Designing a nanobody against Ycf3

The target is the photosystem I assembly protein Ycf3 from Paramecium, or possibly one domain of it: MKNSVIANALNTINQFEFELEYYDSANQINPEIADYYYVKADNLENMNRFEEALEYYDSAIQKNPEKADYFIGKGICKTKILSQYFIPIKKF

The starting binder is a 125-residue nanobody: QVQLVESGGGVVQPGRSLRLSCAASGSTLLARDMGWYRQAPGKQRELVASIVVINSATNYADSVKGRFTISRDNSKNTMYLQMNSLKPEDTAVYYCYAEFPLSLRLGGSGSYDYWGQGTQVTVSS

Structure prediction before any mutation:
Amino acid sequence: MKNSVIANALNTINQFEFELEYYDSANQINPEIADYYYVKADNLENMNRFEEALEYYDSAIQKNPEKADYFIGKGICKTKILSQYFIPIKKF
Amino acid sequence: QVQLVESGGGVVQPGRSLRLSCAASGSTLLARDMGWYRQAPGKQRELVASIVVINSATNYADSVKGRFTISRDNSKNTMYLQMNSLKPEDTAVYYCYAEFPLSLRLGGSGSYDYWGQGTQVTVSS
């Protein structure tokens, strides 16, 4: 069970990395498709790479500022960044 | 939530044509891959045609090559199957299939494979 949980976690991270590479290639073919930047942002966020994800959320919004999902994703990602800065102080 | 809805099925005579449509609802993201599968009575579901969204690359089962054409609307999750020169062997339930990007907002982890409910195509005299 413990080894199975670790293997599933690694497989999930590999899937996000594969998706990121896939949509990098998609952007090379179609640099105007806002959804491809959004998917890259979502995958980076899933990998806890929040600052990089914000850059791609902004790119998606720049390409299509009418899609509410992009702003929602950016907002959630900013909340996750703030959570990193509020670490409980433990005794030393 | 993504839903795929097929339309355009029916009963036709051999040699005639039908055009199936599949529309995605409940998602604003473009699909990654889309395709048509079919299942005849007593048989397993089989791939009929598929299309890769980013480059429009197509693949067809040998049994339909030259007779069927898959296509999609650019910038939409709508696809079509033009079925020409229909044969009784083409009688089946036809299912729309789409694979979507991994996304937390589409309902979780792992691959997002979606299937329609199917539309019946019957080719008989």

The site is mostly helical, mixing tyrosines and other nonpolar residues with the acidic E19, D35, D42, E45 and D69. The binder starts with CDR1 against E19, Y22 and the stretch from D35 to V39, CDR2 near A26, and CDR3 spanning Q15 to N46. Numbering is sequential along each chain. All structures and binding effects here are computed rather than measured. Each round mutates the incumbent, the best design so far.

In round 1, the L30F/R105G form of the binder is predicted to grip the target less tightly. In the incumbent, the backbone of L30 in CDR1 hydrogen-bonds to target D35, and R105 in CDR3 forms salt bridges with target D42 and E45. Glycine cannot pair with these acids, a plausible cost, but the variant has no reliable pose to check.

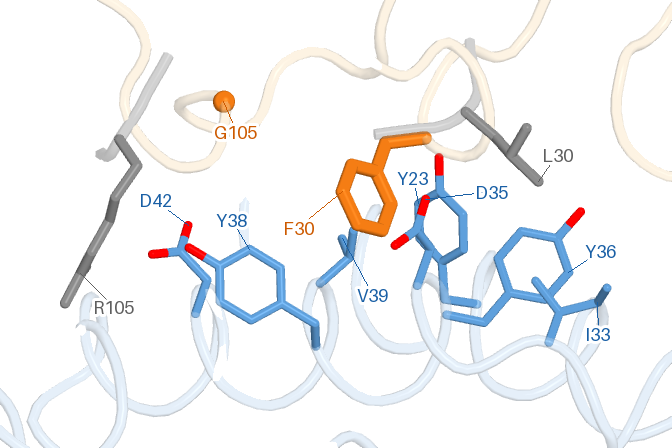
L30F/R105G laid onto the earlier pose near target D35, Y36 and D42, with old side chains gray, new ones orange and target residues blue. Dashes in these pictures mark polar contacts in a single prediction; only those that persist from model to model count as bonds in the text.

Round 2 tries L30P/V52I, with essentially no predicted effect. Proline trades the backbone hydrogen bond for packing against target D35 and V39, and binder T28 gains a hydrogen bond to target Y38. Position 52 in CDR2 only grazes target Y22 either way. The incumbent stays.

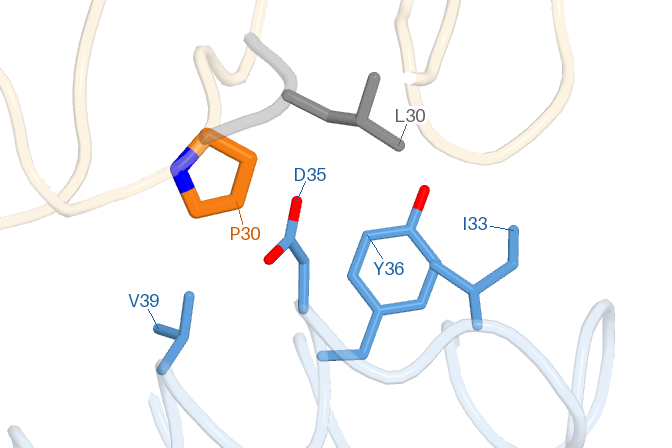
L30P beside target D35, Y36 and V39.

When R32V/S103Y is introduced in round 3, modelled binding weakens. Binder R32 lies against target F18 and Y22 and pairs with E19, while binder S103 hydrogen-bonds to target D42. Valine lacks arginine's reach and charge, and tyrosine may crowd the serine's place, though the variant's placement is uncertain.

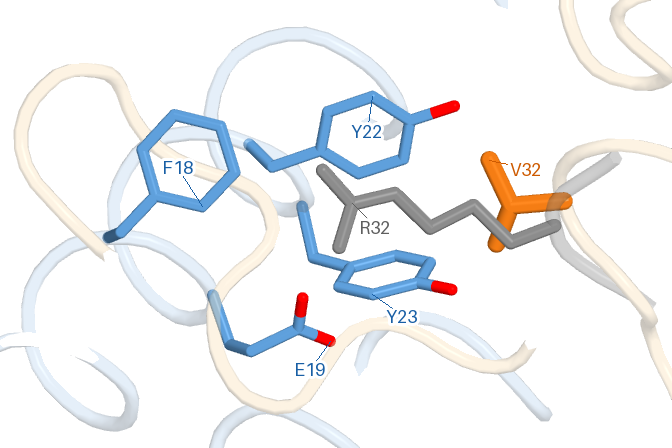
R32V laid onto the earlier pose, with target F18, E19 and Y22.

Predicted affinity after L30F/L104F, in round 4, stands below the incumbent's. Binder L30 bonds to target D35, and L104 in CDR3 rests on target N46. One or both rings may be too bulky, but no dependable pose emerges to tell us.

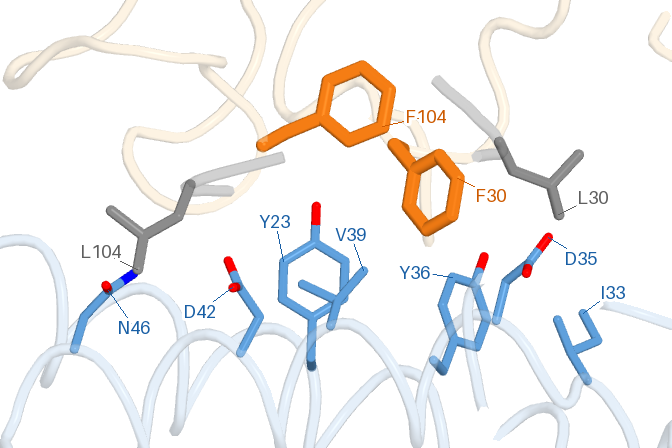
L30F/L104F with target D35, Y36, D42 and N46.

The R32I/R105G variant of round 5 is predicted to be far less able to bind. Its new contacts are unresolved, but it removes the arginines that pair with target E19, D42 and E45. The large drop suggests that this acidic surface needs positive partners.

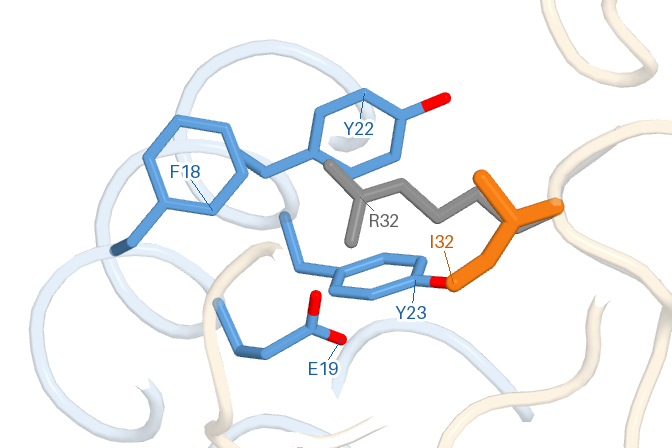
R32I laid onto the earlier pose, facing target E19, Y22 and Y23.

In round 6, T28Q/R32V weakens computed binding, and again the pose is uncertain. Binder T28 in CDR1 hydrogen-bonds to target D69 and, through a backbone contact, to K67. Glutamine may be too long there, while valine once more removes the charge facing E19.

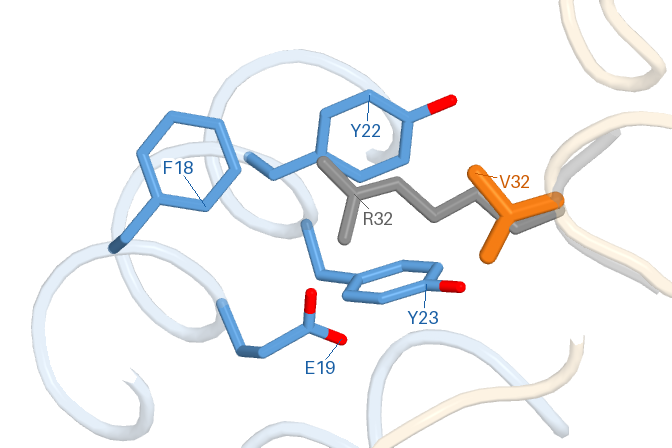
R32V laid onto the earlier pose near target F18, E19, Y22 and Y23.

In round 7, the L30P/R32K/P101Y form is predicted to grip the target far more tightly, and it becomes the incumbent. P101 in CDR3 touched only target Y23 and V39. Tyrosine keeps both, extends to E19, D42 and N43, and hydrogen-bonds to the last two, so a ring with a polar tip seems well suited to this mixed surface. Binder K32 preserves the E19 salt bridge and lies along Y22 and Y23, while P30 settles against D35 and Y36.

The pose also shifts. Binder L102 loses target Q15, F16 and E19, but S109 picks up F16, S111 makes a backbone hydrogen bond with E19, and I54 reaches I29. Tyrosine is the tempting explanation for the gain, yet the three mutations arrive together and share the credit.

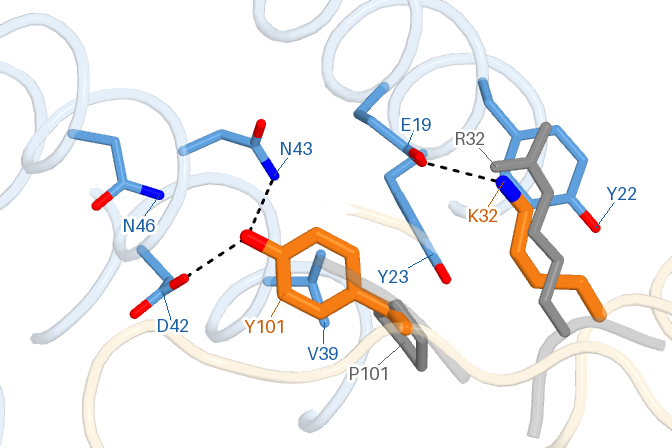
P101Y and R32K among target E19, Y22, Y23, D42 and N43.

Round 8 tests Y101F/S103K/L104H, and the prediction is strongly unfavorable. Phenylalanine lacks the hydroxyl that probably bonds to target D42 and N43. Binder S103, now only brushing Y38 and D42, grows into a long charged residue, and histidine replaces the leucine on N46. With no trustworthy pose, these effects cannot be separated.

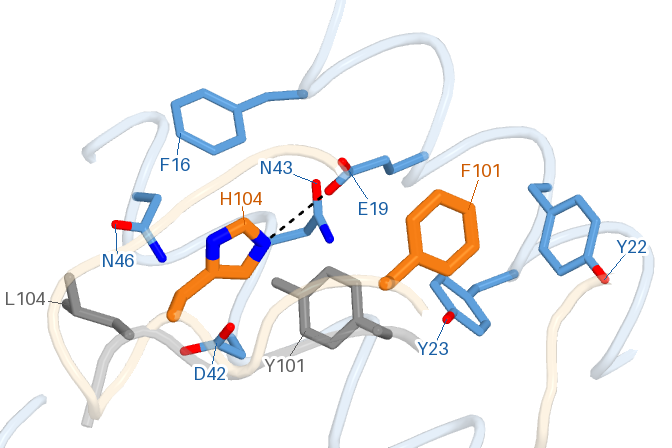
Y101F and L104H near target Y23, D42, N43 and N46.

When P30F/K32I/Y101P enters the incumbent in round 9, predicted binding is greatly weakened. The variant cannot be placed with confidence. It gives up the proline on target D35 and Y36, the charge facing E19 and the tyrosine's broad contacts, any of which could matter.

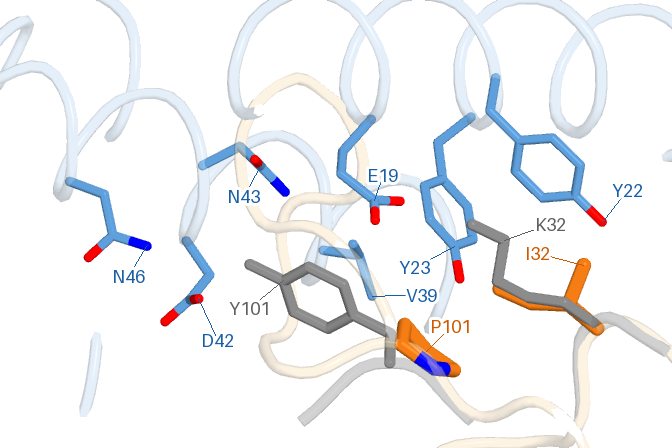
Y101P and K32I laid onto the earlier pose, with target E19, Y23, D42 and N43.

In round 10, computed affinity after T28E/L29H/S109T falls below the incumbent's. Binder E28 loses the bond to target K67 and finds no steady partner, perhaps repelled by D69. H29 keeps leucine's packing on D35, Y38 and V39 and adds a hydrogen bond to D35, and T109 stays on F16. However, binder P30 loses its packing and I54 its bond to target N30. One new hydrogen bond need not improve the whole interface.

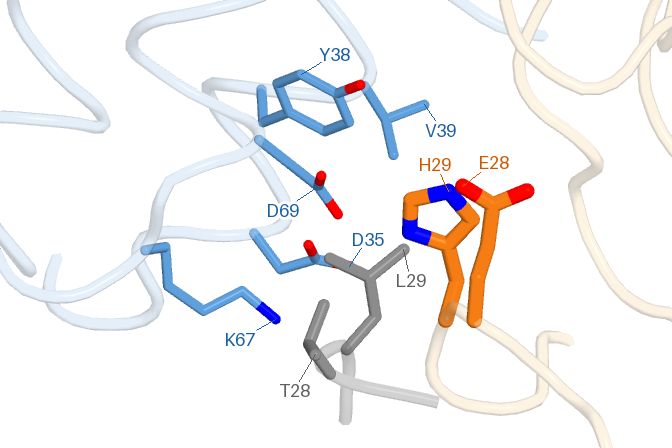
L29H and T28E with target D35, Y38, K67 and D69.

Round 11's L29F/R105Y/G110S variant is expected to be less able to bind. Binder F29 leaves target V39 and reaches K67 and D69. R105 paired with D42 and touched I72 and I76, whereas tyrosine keeps I72 and hydrogen-bonds to D69. Position 110 remains marginal. Binder S103 gains bonds to Y38 and D42, and L106 meets I76, but Y101 loses Y23 and S109 loses F16. The gains apparently do not repay these losses and the missing salt bridge.

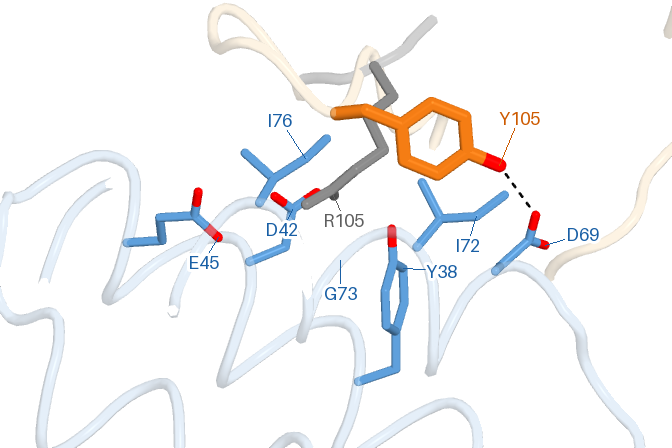
R105Y near target D42, D69, I72 and I76.

In round 12, T28W/Y101L sharply weakens predicted binding and leaves the pose in doubt. Tryptophan adds bulk where binder T28 meets target K67, and leucine has no polar tip to offer D42 and N43.

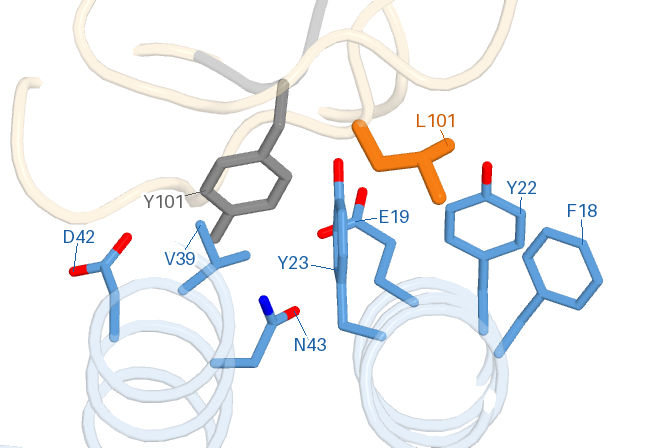
Y101L with target Y23, V39, D42 and N43.

In round 13, the R105K/S109G form is modelled as gripping more tightly, and it takes over as incumbent. Where arginine paired with target D42 alone, lysine bridges D42 and E45, hydrogen-bonds to Y57 and still touches I76. Its compact charged tip may fit better among these polar groups. G109 largely gives up serine's packing on F16, while binder T28 and S103 regain hydrogen bonds to D69 and D42. Neither mutation is tested alone.

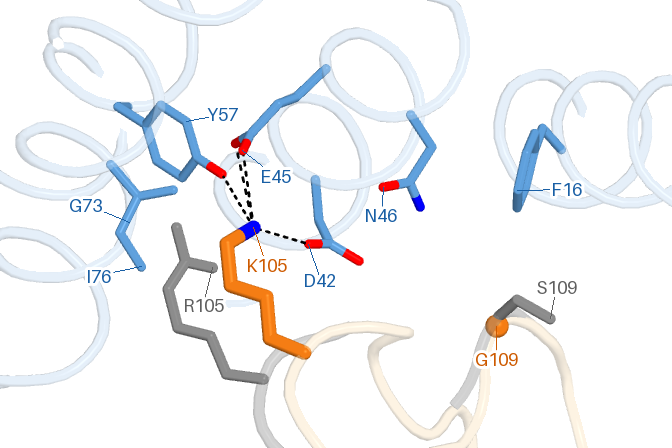
R105K/S109G with target F16, D42, E45, Y57 and I76.

Round 14 brings T28I/L29F/K32E, a strongly unfavorable prediction. The binder adopts a different pose, with I28 leaving target K67 and D69, F29 leaving D35, Y38 and V39, and both meeting Y36. E32 lies on F18 and Y22 without a salt bridge. Repulsion from target E19 may help drive the rearrangement.

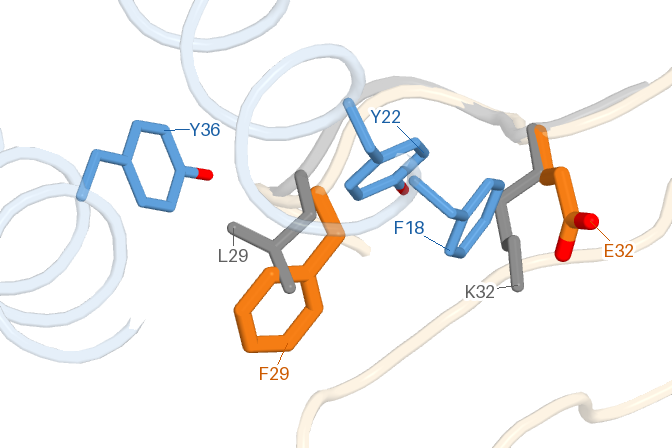
L29F and K32E with target F18, Y22 and Y36, the old binder laid onto the new pose.

With Y101L/G110R introduced in round 15, computed binding is much weakened, and no convincing pose results. Binder G110 only skims target Q15 and E19, but arginine might not fit there, and leucine again cannot supply tyrosine's hydrogen bonds.

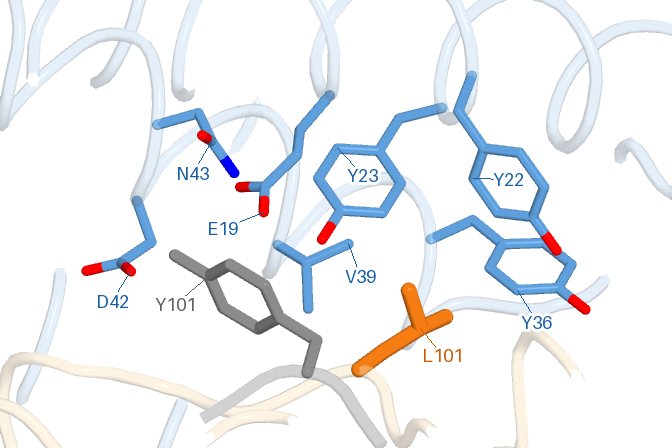
Y101L near target E19, Y23, D42 and N43.

Predicted affinity after N55S/Y101S, in round 16, stands far below the incumbent's. Binder S101 hydrogen-bonds to target E19 and Y23 but no longer reaches V39, D42 or N43, and S111 loses its backbone bond to E19. Position 55 in CDR2 merely loses a glancing contact with I29, so the tyrosine is the likelier loss. A hydroxyl without the ring's reach seems insufficient.

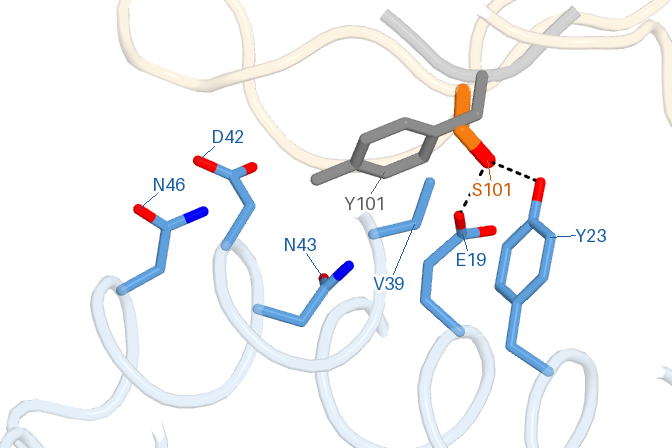
Y101S among target E19, Y23, V39, D42 and N43.

Round 17's I54V/Y101M variant is predicted to be much less able to bind, and its contacts cannot be assigned reliably. Valine shortens the CDR2 side chain lying on target Y22, A26 and I29, while methionine offers length without tyrosine's ring or hydroxyl.

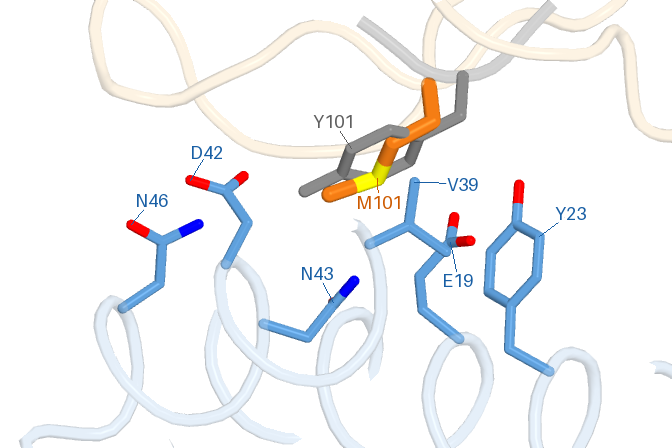
Y101M with target Y23, V39, D42 and N43.

The best design is the round 13 incumbent, carrying L30P/R32K/P101Y/R105K/S109G. It has a confidently modelled interface and is predicted to bind far better than the start: QVQLVESGGGVVQPGRSLRLSCAASGSTLPAKDMGWYRQAPGKQRELVASIVVINSATNYADSVKGRFTISRDNSKNTMYLQMNSLKPEDTAVYYCYAEFYLSLKLGGGGSYDYWGQGTQVTVSS

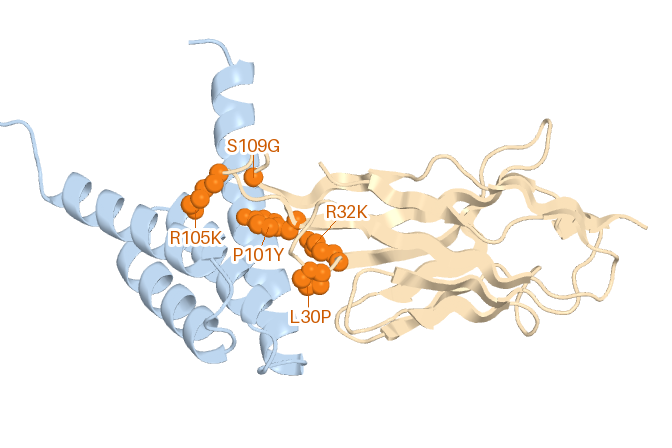
The final complex, with the target pale blue, the binder pale orange and side chains that differ from the start as orange spheres.

For this target, the predictions favor tyrosine at binder position 101, packing on Y23 and V39 and hydrogen-bonding to D42 and N43. They favor positive charges on either side, with K32 facing target E19 and K105 facing D42 and E45. Around this core, they favor keeping binder T28 by K67 and D69, L29 on Y38 and V39, P30 on D35, I54 on Y22 and A26, S103 by D42, L104 on N46 and S111 by E19.

They disfavor replacing Y101, removing the charge at 32 or 105, placing acids opposite the target's acids, and adding large rings at positions 28 to 30. Since every variant combines mutations, each of these preferences is an inference, firmest where it recurs across rounds.